Designing a minibinder against streptogramin A acetyltransferase

Target, streptogramin A acetyltransferase from Gammaproteobacteria: MFVGPFVEIQKNVIVGARSKIQSHSFLCEYVTLGEECFIGHGVMFANDRFQSGAPDADPASWGHTHIGNRVSIGSGATILPVRICDGAVIGAGAVVTRDITRKGIYAGNPARLLRELP

Starting binder: SNSYYDELDVYIYKDKKSGDWVVRLVGEYTLIRFTLDTLQEAIDIVKEFSEDNPGATLYPKFIKQ

A model of the two together, with the target as the first chain:
């Protein structure tokens, strides 16, 4: 993997082979990143949603993020605990709040599908 | 070579506050930080980094259990 300057990767993170993590990005605990991914500059993975004002009763399911293979994440994106399918493209500055199950280009806050990819 | 990094100082220590093992890789214009559960994992991530950056020279400056 490539790891750029001023990156922090916490424990219990998996980074797949040939993935690149650009400068100033933060991979919080329980992020699994697949192979051949591109993480842009200043990408923030977060593991706290504050949805209920109370923690989930099953800590093993808390804050887990699964990023598939060949996923590209644009600079300045924020990724909440979600699953992102293989080959997805996340636009710069996007805020991903829900699972991404269709290969495509996503953007905005909250992120929405702009175009499906083959 | 194709190395993005040239020379980096390596610090490995157990953080007293969190209890995590910390790896810091420090160069003129960089700081890269890992946290890990064990000293062995800390050593292993430095080895992986070195293998991924074969042109980089890593200088162990501090290892504290």
């Amino acid at each position: 993997m490539f790891v750029g300057p001023f990156v922090e990767i916490q424990k219990n993170v998996i980074v797949g082979a040939r993935s690149k993590i650009q400068s100033h990005s933060f991979l919080c605990e329980y992020v699994t990143l697949g192979e051949e991914c591109f993480i842009g500059h200043g990408v923030m993975f977060a593991n706290d949603r504050f949805q209920s004002g109370a923690p989930d009763a099953d800590p093993a399911s808390w804050g887990h993020t699964h990023i598939g293979n060949r996923v590209s994440i644009g600079s300045g994106a924020t990724i909440l605990p979600v699953r992102i399918c293989d080959g997805a493209v996340i636009g710069a500055g996007a805020v991903v709040t829900r699972d991404i199950t269709r290969k495509g280009i996503y953007a905005g806050n909250p992120a929405r599908l702009l175009r499906e990819l083959p | 070579s194709n190395s993005y990094y040239d020379e980096l100082d390596v610090y490995i220590y157990k953080d007293k506050k969190s209890g995590d093992w910390v790896v810091r890789l420090v160069g003129e214009y960089t700081l890269i930080r890992f946290t890990l559960d064990t000293l062995q994992e800390a050593i292993d991530i430095v080895k992986e980094f070195s293998e991924d950056n074969p042109g980089a020279t890593l200088y162990p400056k501090f290892i504290k259990q």

All structures here were computed, and each mutation's effect was inferred from a structure prediction model's interface score rather than measured.

1. The double mutation F34I/E48W was far inferior to the starting design by the score. Binder F34, on strand 3, had packed against target I9, while E48, on the helix, had only grazed target M1. The variant could not be placed confidently on the target. A smaller, branched side chain at 34 or a bulky one at 48 could have disturbed the fit, and the starting design remained the parent.

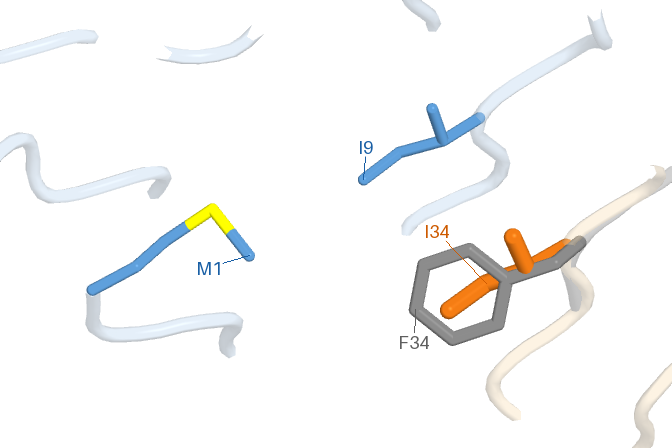
F34I beside target M1 and I9, with the old side chain in gray, the new one in orange and target residues in blue. These views use one predicted model apiece and draw its polar contacts as dashes; the text goes by what most predictions agree on, which may be fewer bonds.

2. Y29K left the score about level with the parent's. Tyrosine and lysine alike only brushed target P5 and F6 from this binder loop, which suggests that the aromatic ring had contributed little. The mutation was not kept.

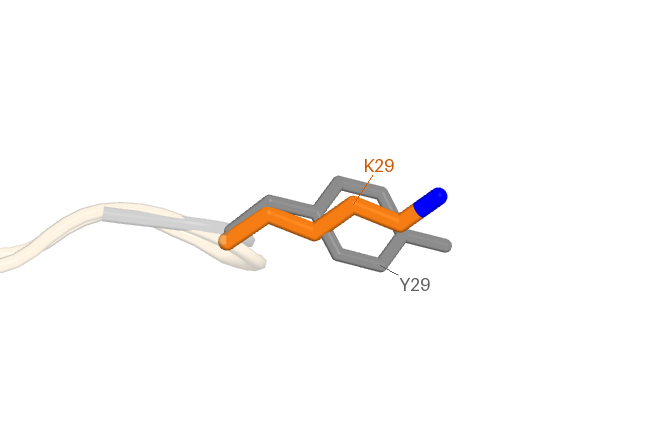
Y29K, with no target residue near enough to be drawn.

3. By the score, Y5E/D52T was inferior and was dropped. Binder Y5 had hydrogen bonded from its loop to the backbone of target V3 and G4, but glutamate made no lasting contact, and neighboring Y4 lost its packing on target P5. On the helix, T52 retained aspartate's hydrogen bond to the target M1 backbone but not its packing, although binder I45 now packed against M1. Losses at either mutated site could have mattered.

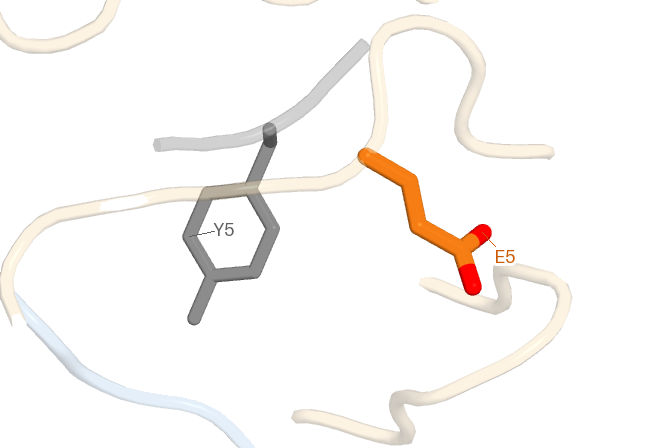
Y5E, with the old binder laid onto the new pose and no target residue near enough to be drawn.

4. Y5D/E48D scored as far inferior to the parent, which stayed in place. No reliable pose emerged. Aspartate is much shorter than tyrosine and probably could not reproduce binder Y5's hydrogen bonds to target V3 and G4. The side chain at 48, near target M1, was shortened at the same time, so the cause remained uncertain.

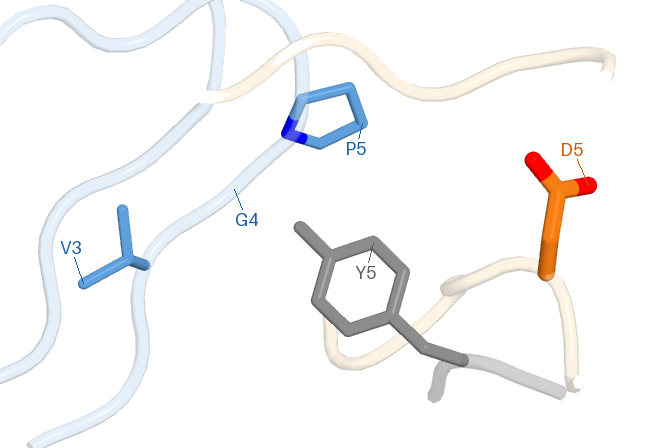
Y5D with target V3, G4 and P5, the variant laid onto the earlier design's pose.

5. Y5W/E48D was also far inferior by the score and was discarded, again without a confident pose. Tryptophan kept binder position 5 aromatic, but it is larger than tyrosine and lacks the hydroxyl. Because this design and the previous one shared E48D, neither showed how much of the loss belonged to position 5.

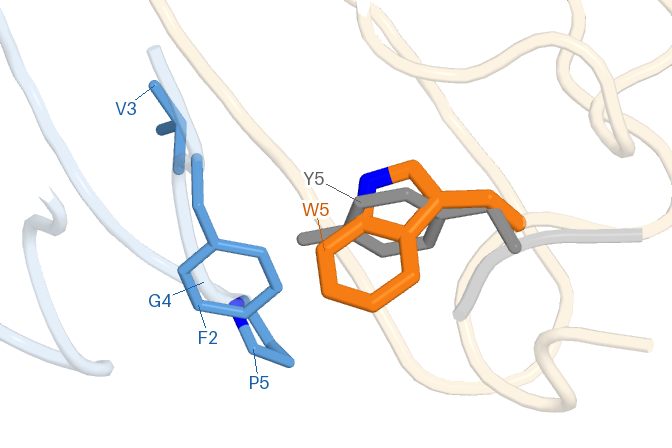
Y5W beside target F2, V3, G4 and P5.

6. With Y29D/L39K, the design was superior by the score and became the parent. Binder D29 skimmed target P5 and F6 just as tyrosine had, and helix position 39 had no stable target contact before or after. The contacts did not explain the gain. Replacing two largely nonpolar side chains with charged ones may have suited the binder's own surface.

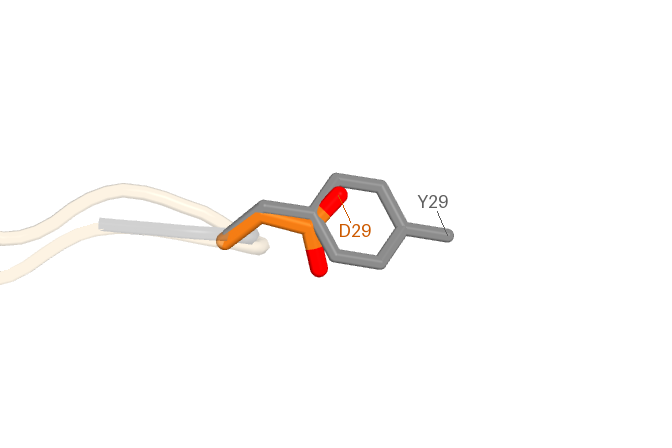
Y29D, with no target residue within drawing range.

7. The score ranked L31K/I45M inferior to the new parent, and it was set aside. On strand 3, binder K31 preserved both leucine's backbone hydrogen bond with target F6 and its packing on that residue. On the helix, M45 packed against target M1, which isoleucine had hardly reached. Lysine may be a poorer neighbor than leucine for an aromatic ring, but no lost contact accounted for the result.

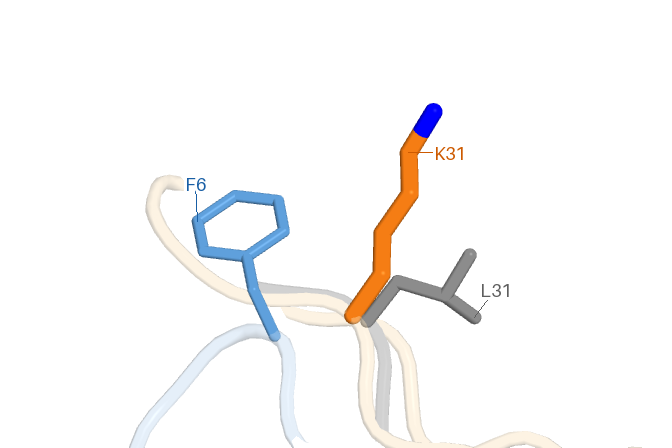
L31K next to target F6.

8. F34I/I45L proved far inferior by the score and was not kept. In the parent, binder F34 rested on target I9 and I45 lay at the edge of target M1, but the variant had no dependable pose. Both designs containing F34I had now fared this way, suggesting that the hydrophobic patch needed phenylalanine's broad ring. Each carried a second mutation, however, so F34I was never tested alone.

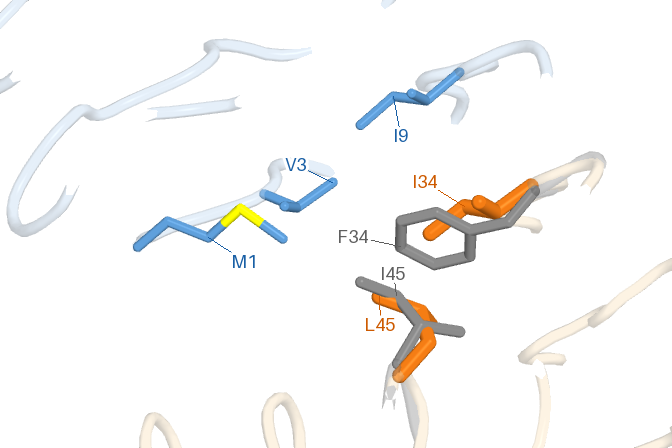
F34I/I45L with target M1, V3 and I9.

9. R24L/D37N gave a design superior by the score, and both mutations were carried forward. In the loop after strand 3, binder D37 had formed a salt bridge with target K11. Asparagine instead packed on K11 and hydrogen bonded to target N12. Its neutral amide can both donate and accept hydrogen bonds, which may suit this polar loop. Position 24, on strand 2, had no steady target contact as either residue, but an indirect contribution from leucine could not be excluded.

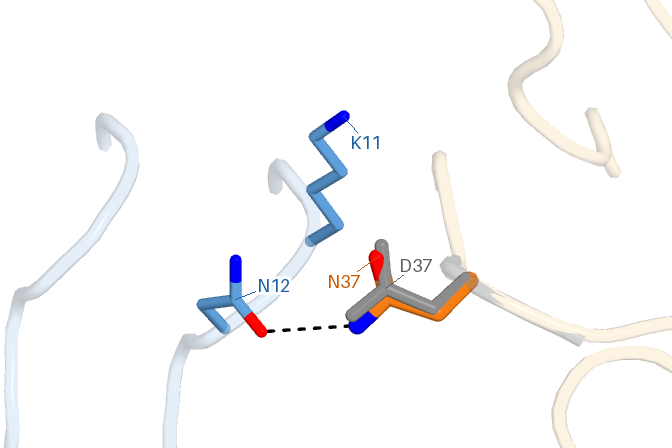
D37N beside target K11 and N12.

10. P60I was superior to its parent by the score and replaced it. Neither side chain at this position on binder strand 4 made a lasting contact with the target, so any effect was presumably indirect. Proline lacks a backbone NH and often disrupts strand pairing, whereas isoleucine favors strands. The mutation may therefore have steadied the sheet that presents strand 3.

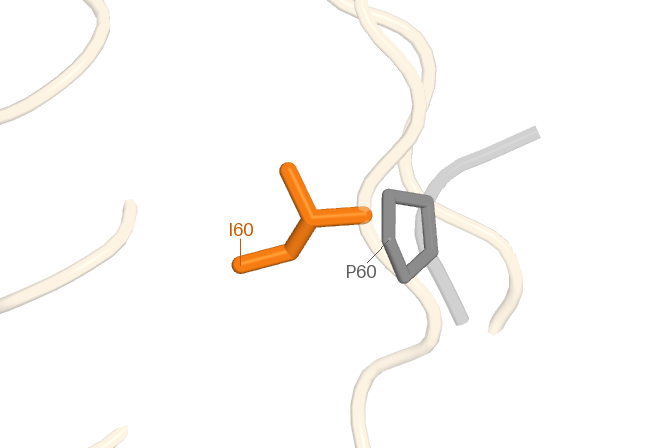
P60I, with no target residue close enough to appear.

11. For I32Q, the score was inferior, and the parent was retained. Binder I32, on strand 3, had packed against target V3 and G4. Glutamine hydrogen bonded to their backbone and packed on target P5, while binder F34 lost a contact that it made with target M1 in the parent. The new hydrogen bonds apparently did not compensate for the nonpolar packing given up.

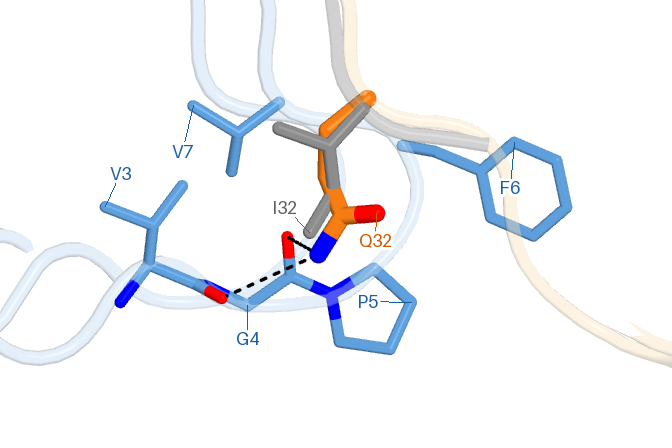
I32Q among target V3, G4, P5, F6 and V7.

12. Y4W/Y5A came out far inferior by the score and was rejected. Binder Y4 had packed on target F2 and P5, and Y5 had hydrogen bonded to the target V3 backbone. Neither replacement held a steady contact, and binder D52 also stopped packing on target M1. The tyrosine pair seemed to secure the beginning of the target chain, although their separate shares could not be judged here.

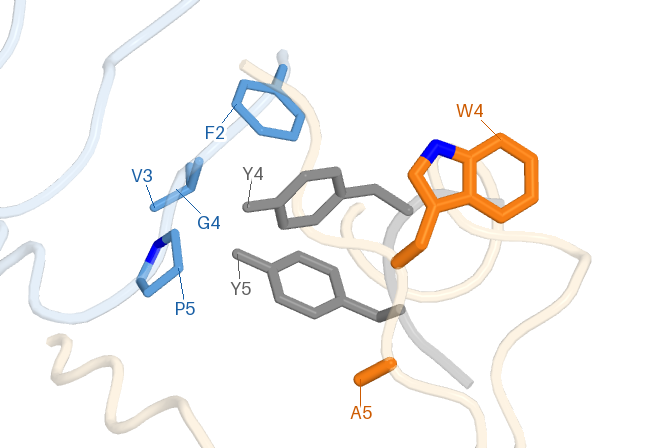
Y4W/Y5A with target F2, V3, G4 and P5.

13. The score placed T30L as inferior, so threonine stayed. Binder T30, in the loop leading into strand 3, had packed on target P5. Leucine reached both P5 and F6, and binder I32 also gained packing on P5. The added contacts did not explain the decline, though the smaller, polar threonine may fit the local backbone better.

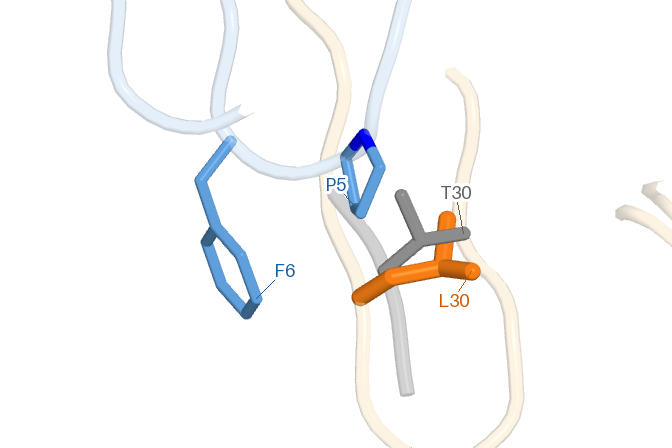
T30L beside target P5 and F6.

14. Y5F was inferior by the score and was not carried forward. Removing only the hydroxyl cost binder position 5 its hydrogen bond to the target V3 backbone. The ring instead packed on target G4 and P5, and binder I32 gained contact with P5. This single mutation suggested that the hydroxyl itself mattered, in keeping with the inferior results of every other design that replaced Y5.

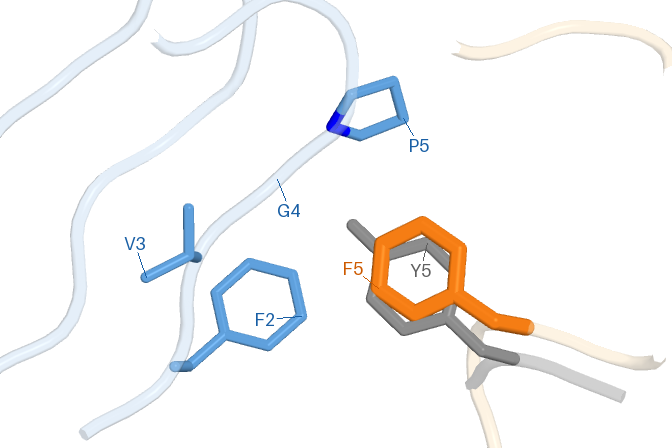
Y5F near target F2, V3, G4 and P5.

15. Judged by the score, I32V/D52Q was inferior, leaving the parent unchanged. Binder V32 packed on target P5 rather than V3 and G4. Q52 scarcely reached target M1, losing aspartate's packing and its hydrogen bond to the backbone. Binder Y5 gained a hydrogen bond to the target G4 backbone and E48 packed on M1, but these apparently fell short of compensating. As with glutamine, valine at 32 gave up the V3 packing, though here D52Q could also have been responsible.

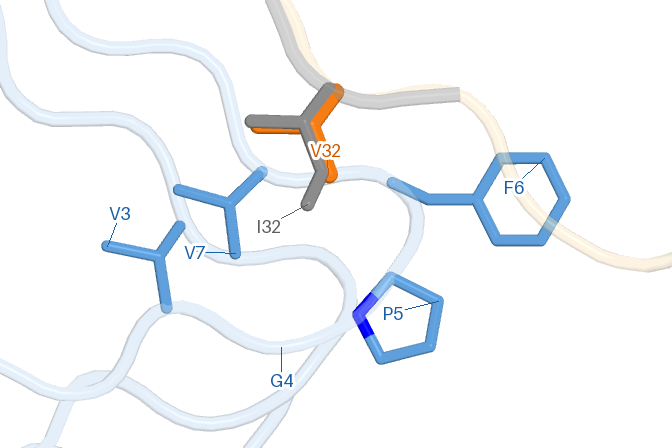
I32V among target V3, G4, P5, F6 and V7.

16. E48Q/A56V yielded an inferior score and was dropped. Binder Q48 stayed at the fringe of target M1, as glutamate had, and loop position 56 had no stable target contact as either residue. Binder Y5 even gained packing and a hydrogen bond at target G4. The contacts left the decline unexplained.

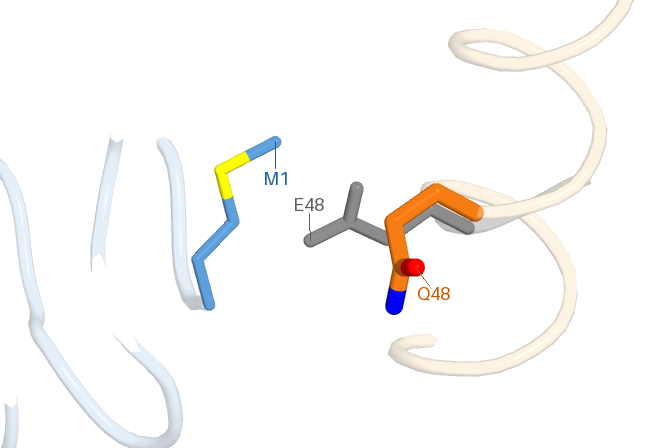
E48Q near target M1.

The best design overall was design 10, which carried R24L/Y29D/D37N/L39K/P60I. It was far superior to the starting design by the score, and its interface was predicted with confidence.

Final binder: SNSYYDELDVYIYKDKKSGDWVVLLVGEDTLIRFTLNTKQEAIDIVKEFSEDNPGATLYIKFIKQ

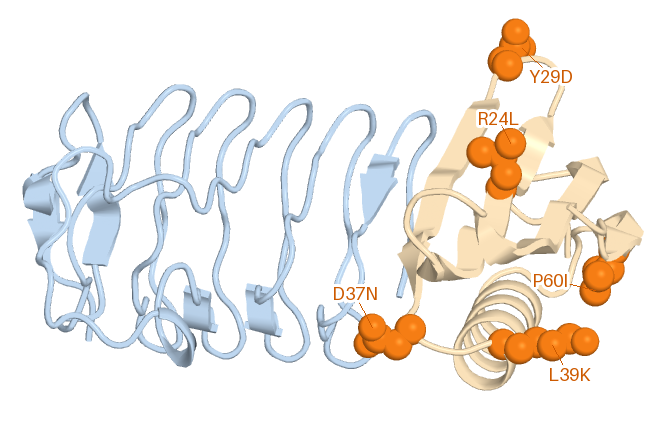
The whole final complex, with the target in pale blue, the binder in pale orange and the side chains that differ from the start as orange spheres.

The predictions favored a binder that laid a strand along the target's first dozen residues. Binder L31, R33 and T35 paired through their backbones with target F6, V7, I9 and K11. Hydrophobic side chains covered the nonpolar part of the site: L31 on target F6, I32 on target V3 and G4, and F34 on target M1, V3 and I9. At the polar end, binder R33 and D20 formed salt bridges with target E8 and K11, respectively, while the amide of N37 reached target N12.

At the start of the target chain, the predictions favored binder Y4 against target F2 and P5, the Y5 hydroxyl at the target V3 backbone, and a small threonine at 30 against target P5. Binder I45 and D52 held target M1, with the aspartate supplying a hydrogen bond to its backbone. Away from the interface, a strand-forming isoleucine at 60 was preferred to proline.

The clearest changes to avoid, according to the predictions, were removing the Y5 hydroxyl, putting polar glutamine at 32 and enlarging T30 to leucine. Replacements at binder positions 4, 31, 34, 45, 48, 52 and 56 also appeared only in inferior designs, but always alongside another mutation, so that evidence was weaker. Added contacts alone were no guarantee of stronger predicted binding.